Client: One arginine on the target's helical face meets three binder side chains at once. What proteins are we looking at?

Consultant: The target is a DUF1311 domain-containing protein from Dyadobacter, possibly just one domain of it. Every structure and binding outcome here is a computational estimate, and none has been measured.

Client: Here is the target sequence: MKKYLLASLIFLVSLNISFGQVNENSYAKAEKEINSVYQKILQEYATDKEFIKNLRSSQRLWIQFRDAEVKARYPDREPGYYSRVHSMCLANLKTELTNERIKTLRVWLAGIEEGNVCAGSVKRKH

And here is the starting design, a 63-residue minibinder: NENETEIEELEEKIEQLEQKVEELEKLLKAAGMSPTDILFNKFQYYEVIDDYEEELEKLKEEQ

The two are predicted to dock like this:
Amino acid sequence: MKKYLLASLIFLVSLNISFGQVNENSYAKAEKEINSVYQKILQEYATDKEFIKNLRSSQRLWIQFRDAEVKARYPDREPGYYSRVHSMCLANLKTELTNERIKTLRVWLAGIEEGNVCAGSVKRKH
Amino acid sequence: NENETEIEELEEKIEQLEQKVEELEKLLKAAGMSPTDILFNKFQYYEVIDDYEEELEKLKEEQ
């Protein structure tokens, strides 16, 4: 009985540590990926000046939206208000928002099938 | 001629702004700012660069 209880406690503690590490790594990965994707789009579409101007505006507004969502979820409070895992909570929310934006941006790298009348500025596949 | 002088002046202004963006990026990286927040700080420079590039294109087409 005590052997299995101790093993369960070690497993639960290990799970919590790994979970926190994965969340911080996930945010760092998302930050790297969104900036890489954005730069690749700028490079590939450099000759479409109107699109590039609108993409920059769209990305600027998205960054403002991301920060506003974080502030709405976690408003500024007095020091000590939030728990010790607050940075993990911030990283989780930023990661979710960033991954959703990455999906939208990746459409310009993947392209849209020929014959899709909704392609807009997106390149055609092949 | 005057168009060639205006073109050279605009190209110099664009180059100066691009250099300022690179210097800003270095400073913000050294301060530990995230890549996305660094990008946010660069947008106002690109707005001016885009305006100069549009004017530059018009002048070159008149040649």

How do they meet?

Consultant: The binder uses its second helix. Its Tyr46, Asp50 and Phe43 surround that arginine, the target's Arg56. Phe43 and Phe40 flank the target's Ile63, while the binder's Pro35 and Thr36 sit against the target's Glu31.

Client: Take S34H. The binder's Ser34 lies in the loop before that helix and only grazes the target's Glu31. What happens?

Consultant: Predicted affinity falls. His34 hydrogen-bonds to Glu31 and rests against it, and the binder gains contacts from Thr36 to Glu31 and from Glu54 to the target's Lys53. These gains don't explain the decline. The starting sequence remains the working design.

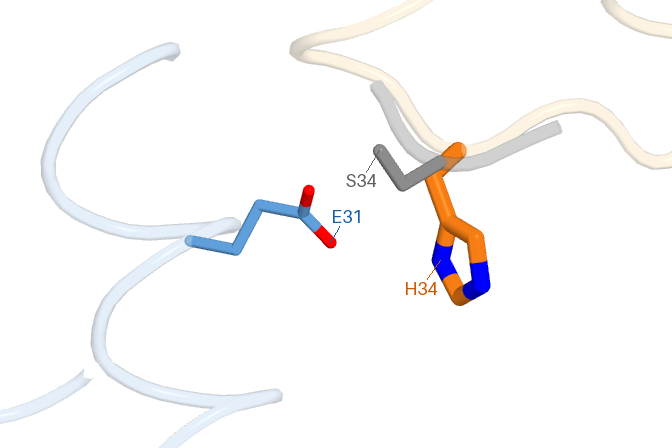
S34H beside the target's Glu31, with the old side chain gray, the new one orange and target residues blue. Dashes in these pictures mark polar contacts in a single prediction; the text counts only contacts that most of the models share.

Client: What about E47D? Glu47, on the binder's second helix, forms a salt bridge with the target's Arg60.

Consultant: Predicted binding is stronger. Asp47 keeps that bridge and adds one to the target's Arg56. Aspartate carries the same charge on a side chain one carbon shorter, which probably places it where both arginines can share it. E47D joins the working design.

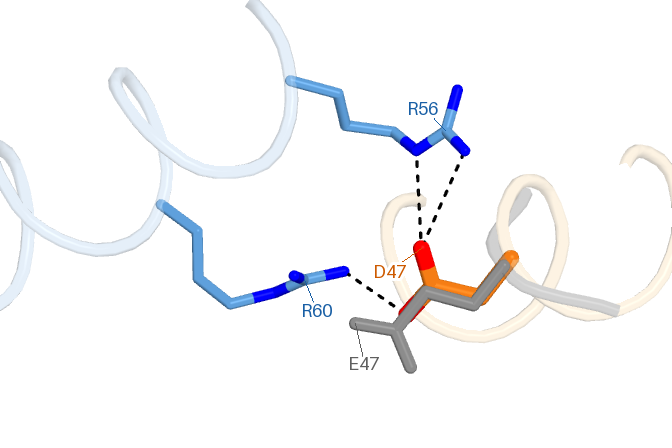
E47D with the target's Arg56 and Arg60.

Client: Suppose we pair S34Y with Y46E. The binder's Ser34 brushes the target's Glu31, and its Tyr46 lies against the target's Arg56.

Consultant: The pair is computed to be strongly unfavorable. No reliable bound arrangement emerges, so there are no new contacts to read. A bulky ring in the loop could be responsible, or the loss of one beside Arg56, and this mutant cannot separate them. Neither edit is kept.

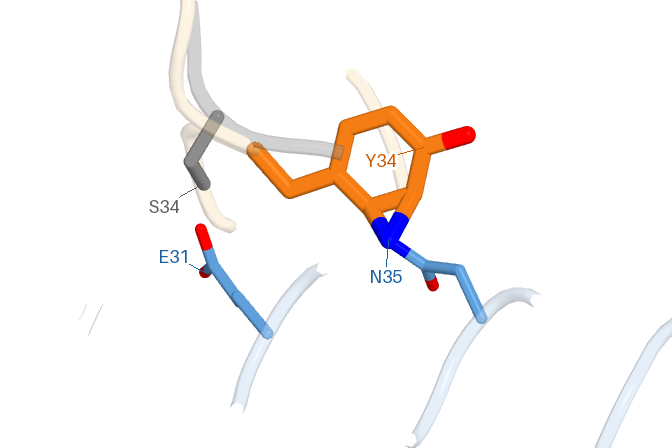
S34Y with the target's Glu31 and Asn35.

Client: And L39M with Y46E? Leu39, on the binder's second helix, touches the target's Tyr38, and Tyr46 still leans on Arg56.

Consultant: Predicted affinity rises. Met39 reaches the target's Asn35 and Gln59 as well as Tyr38, while Glu46 stays against Arg56 and adds a salt bridge. The binder's Pro35 and Thr36 also settle against Glu31, and Thr36 hydrogen-bonds to the target's Arg66. Flexible methionine may follow the surface better than branched leucine, and an acid suits arginine, but the credit belongs to the pair. Both enter the working design. This also shifts suspicion for the previous result toward Tyr34.

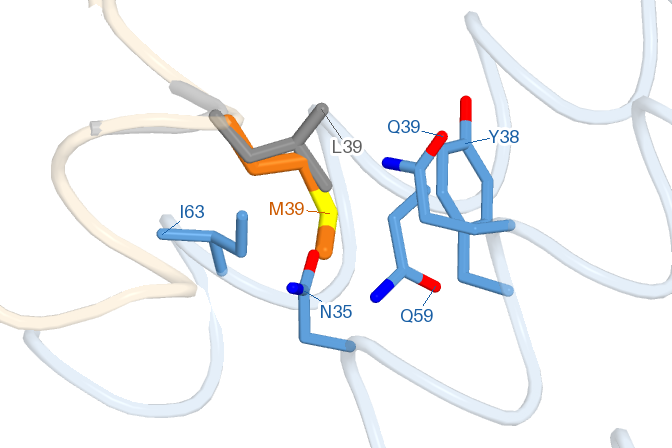
L39M with the target's Asn35, Tyr38, Gln39, Gln59 and Ile63.

Client: How does E25I fare? Glu25 is on the binder's first helix and has no lasting contact with the target.

Consultant: Predicted binding is much weaker. Ile25 doesn't engage the target either, yet the newly gained contacts of Pro35 and Thr36 with Glu31, and of Thr36 with Arg66, disappear. Isoleucine is less suited to a helix and may disturb how the nearby loop presents those residues, though that is only an inference. Glu25 stays.

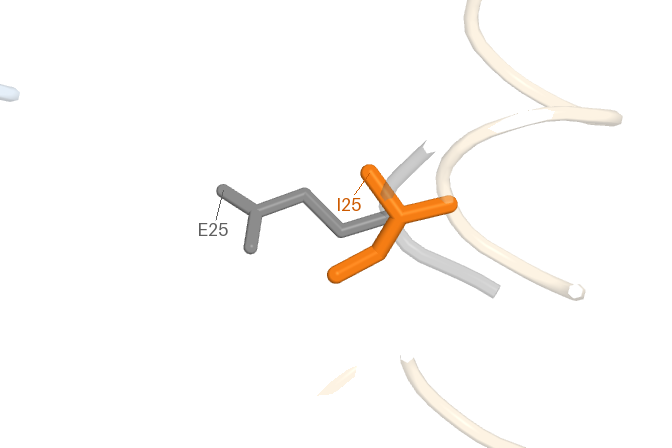
E25I, with no target residue close enough to be drawn.

Client: Q19E is on the same helix, where Gln19 also makes no steady contact with the target. What does it do?

Consultant: It is predicted to be tolerated, with essentially no change. Glu19 remains out of contact, so its charge presumably has no partner on the target. The working design keeps Gln19.

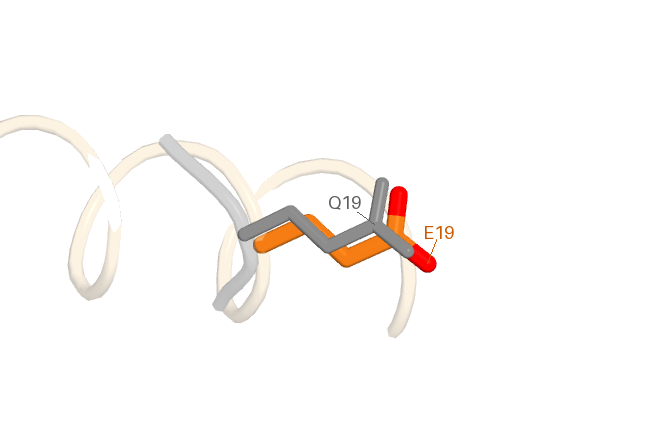
Q19E, with no target residue near enough to show.

Client: What about Q44P? Gln44 is within the binder's second helix and just skims the target's Arg60.

Consultant: Predicted affinity is about level. Pro44 has no steady contact with the target, suggesting that the light touch on Arg60 contributes little. Proline usually strains a helix, so I would be cautious about generalizing from this tolerance. The edit is not adopted.

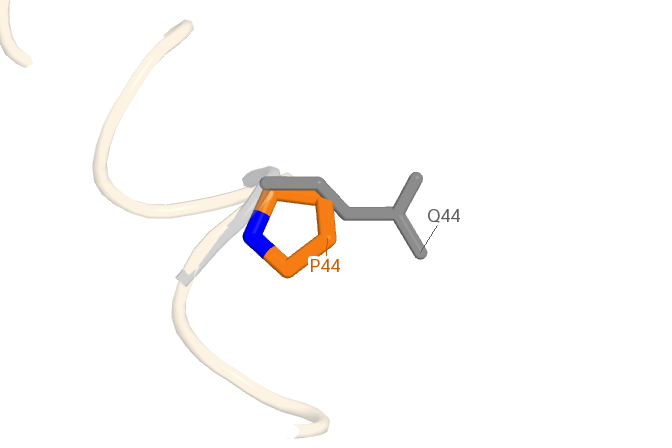
Q44P, with no target residue within drawing range.

Client: Consider F43H. The binder's Phe43 nestles among the target's Arg56, Gln59, Arg60 and Ile63.

Consultant: That is predicted to be severely damaging, and the mutant has no dependable docked structure. Phenylalanine can cover Ile63 and the carbon stretches of the long polar side chains around it. Histidine is smaller and more polar, so it probably fills that space poorly. Phe43 stays.

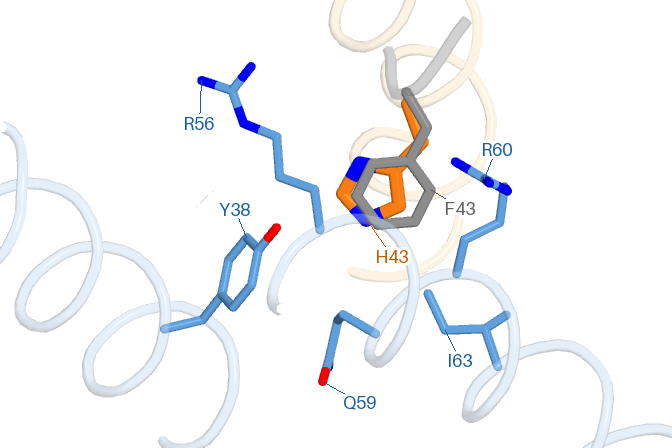
F43H among the target's Tyr38, Arg56, Gln59, Arg60 and Ile63.

Client: What if S34Y comes with L59A? Ser34 lightly touches the target's Glu31, and Leu59, near the end of the binder's second helix, has no regular target contact.

Consultant: Predicted affinity falls sharply, and the binder's placement becomes uncertain. Both mutants carrying Tyr34 fare this way, and histidine there also loses ground, so the loop may prefer a small residue. Still, tyrosine is never tested alone, and Ala59 could loosen the packing between the binder's helices. The working design is unchanged.

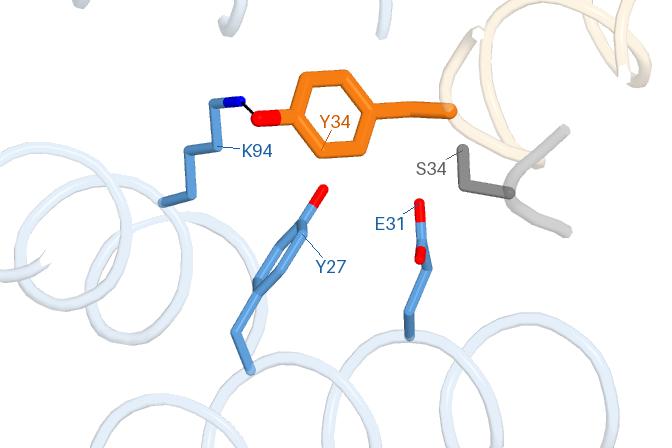
S34Y with the target's Tyr27, Glu31 and Lys94.

Client: And F40M together with F43H? The binder's Phe40 rests on the target's Arg60, Ile63 and Gln64, while Phe43 shares Arg60 and Ile63 and also meets Arg56 and Gln59.

Consultant: The combination is computed to be very unfavorable, with no trustworthy complex to inspect. F43H does as much by itself, so we learn little about Met40, except that it doesn't rescue the histidine. Both phenylalanines remain.

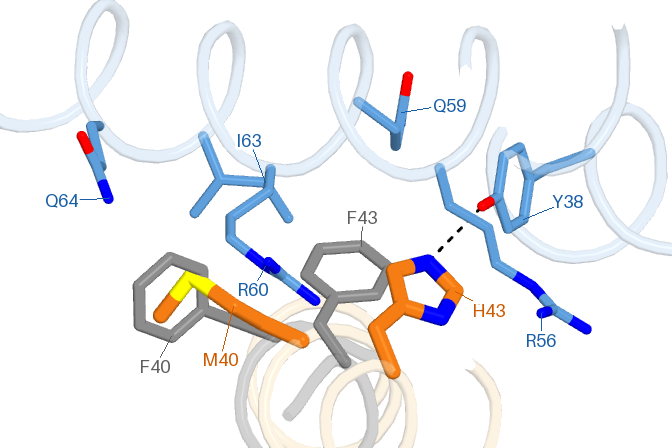
F40M and F43H with the target's Tyr38, Arg56, Gln59, Arg60, Ile63 and Gln64.

Client: How about T36R with F40I? The binder's Thr36 hydrogen-bonds to the target's Glu31 and Arg66 and touches Ile63. Phe40 covers Arg60, Ile63 and Gln64.

Consultant: Predicted binding is far weaker, and no convincing binding mode appears. Arginine could crowd the threonine's spot, while isoleucine lacks the broad face of a ring. Either might be enough, and both edits are dropped.

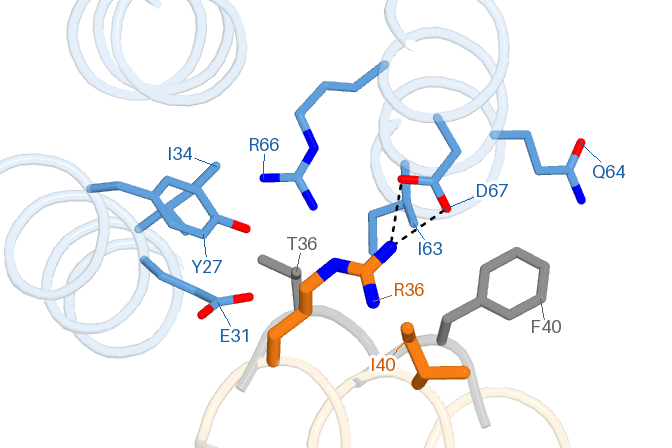
T36R and F40I with the target's Tyr27, Glu31, Ile34, Ile63, Gln64, Arg66 and Asp67.

Client: What does E2P do? Glu2, at the start of the binder's first helix, has no persistent contact with the target.

Consultant: Predicted affinity hardly moves. Pro2 makes no steady contact either, and the first turn of a helix generally accommodates proline well. With nothing gained, the working design retains Glu2.

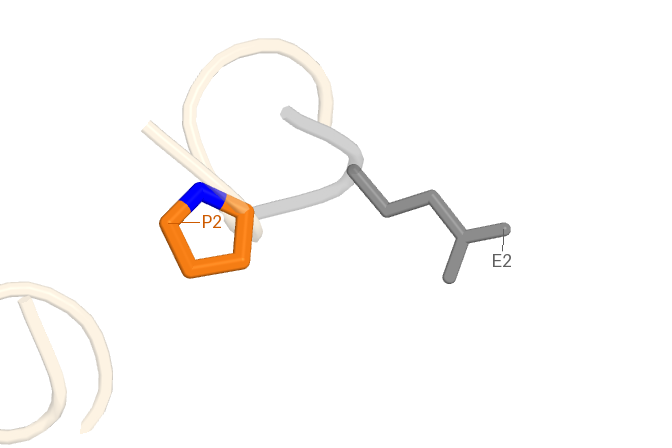
E2P, with the old binder laid onto the new pose and no target residue close enough to draw.

Client: And T36R alone? That replaces the threonine lying against the target's Glu31 and Ile63 and hydrogen-bonding to Glu31 and Arg66.

Consultant: It is predicted to be highly damaging, again without a credible docked structure. Arginine might seem a good partner for Glu31, but it is much longer than threonine and would bring positive charge near Arg66. A compact hydroxyl-bearing residue likely fits better. Since this edit suffices for the loss, the earlier pair says little about Ile40. Thr36 stays.

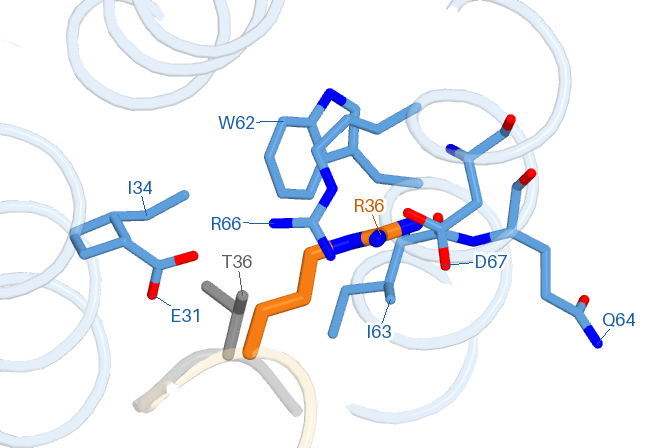
T36R laid onto the earlier design's pose, with the target's Glu31, Ile34, Trp62, Ile63, Gln64, Arg66 and Asp67.

Client: Take F43Y with D50E. The binder's Phe43 sits among Arg56, Gln59, Arg60 and Ile63, and its Asp50 forms a salt bridge with Arg56.

Consultant: Predicted affinity falls steeply, leaving no well-defined complex. Tyrosine adds a hydroxyl that may not fit, which would agree with histidine's result if this position wants a nonpolar ring. But the longer Glu50 could also misplace its charge, so the cause is unresolved. Neither is carried forward.

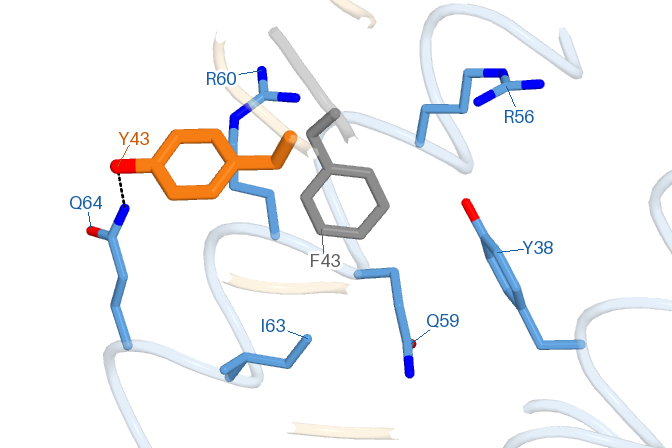
F43Y with the target's Tyr38, Arg56, Gln59, Arg60, Ile63 and Gln64.

Client: What about D50I with E54Q? On the binder's second helix, Asp50 pairs with the target's Arg56, and Glu54 now pairs with its Lys53.

Consultant: Predicted binding is weaker. Ile50 touches Arg56 but cannot form a salt bridge, and Gln54 loses hold of Lys53. The binder's Phe43 gains a backbone hydrogen bond with Arg56 but leaves Ile63, and Glu46 packs less against Arg56. Removing two charge pairs probably drives the loss, though their shares are unknown. Both acids stay.

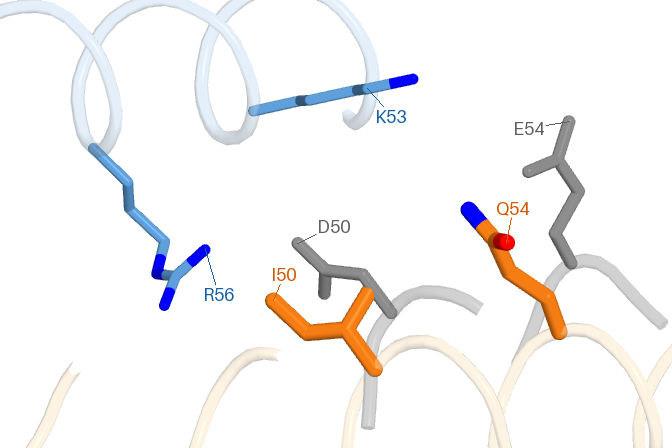
D50I and E54Q with the target's Lys53 and Arg56.

Client: And E46M with D47H? The binder's Glu46 lies along Arg56 in a salt bridge, and Asp47 bridges to both Arg56 and Arg60.

Consultant: Together they are computed to be deeply unfavorable, and the docking is too uncertain to describe. The likely reason is that two negative charges vanish from beside the arginines. Position 46 begins as an uncharged tyrosine, so losing Asp47 may matter more, but neither edit is isolated. The working design stands.

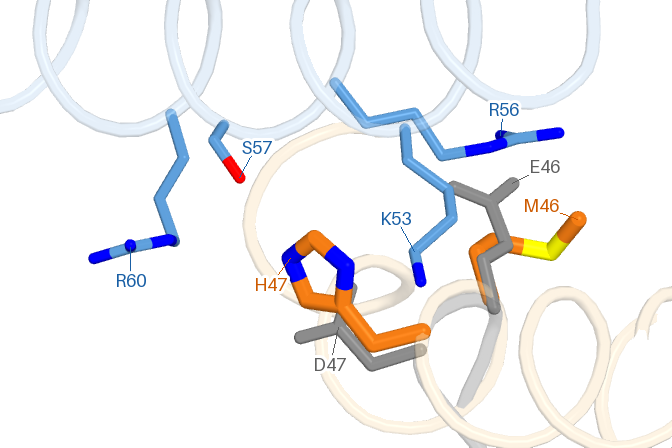
E46M and D47H with the target's Lys53, Arg56, Ser57 and Arg60.

Client: How do M39Y and F40Q fare? The binder's Met39 contacts the target's Asn35, Tyr38 and Gln59, and Phe40 contacts Arg60, Ile63 and Gln64.

Consultant: Predicted affinity falls a long way, with no reliable placement of the binder. A rigid tyrosine may be too bulky where leucine and methionine fit, and glutamine would remove nonpolar cover from Ile63. The blame can't be divided, and neither edit is kept.

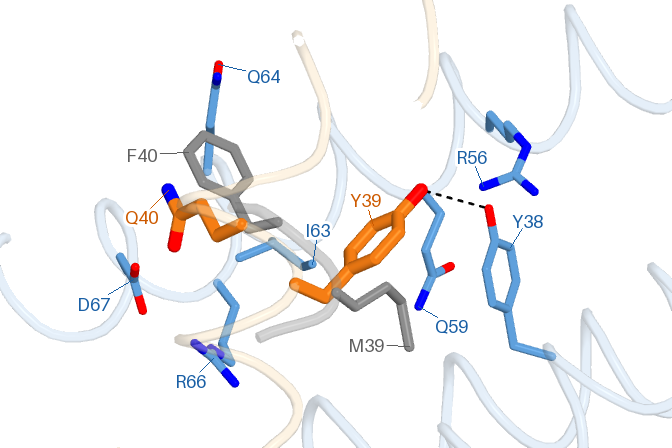
M39Y and F40Q with the target's Tyr38, Arg56, Gln59, Ile63, Gln64, Arg66 and Asp67.

Client: Which design comes out best overall?

Consultant: The one carrying E47D, L39M and Y46E. Its predicted binding is much stronger than the starting design's, and its interface is modelled with confidence. Its sequence is: NENETEIEELEEKIEQLEQKVEELEKLLKAAGMSPTDIMFNKFQYEDVIDDYEEELEKLKEEQ

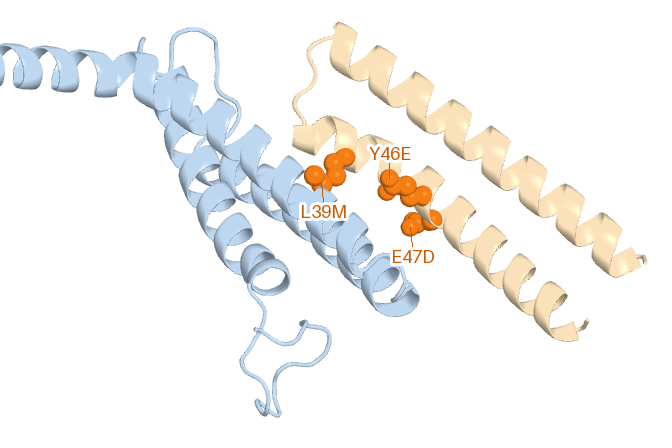
The whole final complex, with the target pale blue, the binder pale orange and side chains that differ from the start as orange spheres.

Client: So what does this target want from a binder?

Consultant: The predictions favor a helix with a nonpolar middle and an acidic stretch beyond it. The binder's Phe43 and Phe40 flank the target's Ile63, with the evidence firmest for Phe43, since position 40 never changes alone. A flexible, nonpolar Met39 suits the surface around the target's Tyr38. The binder's Glu46, Asp47, Asp50 and Glu54 match the target's Arg56, Arg60 and Lys53, with aspartate preferred over glutamate at 47. At the other end, the binder's Pro35 and compact Thr36 sit against Glu31, while Thr36 and Asp37 engage Arg66.

The predictions argue against histidine at 43, arginine at 36, bulky rings at 34 and stripping away the acids. They also discourage isoleucine at 25, even though that position makes no steady contact with the target.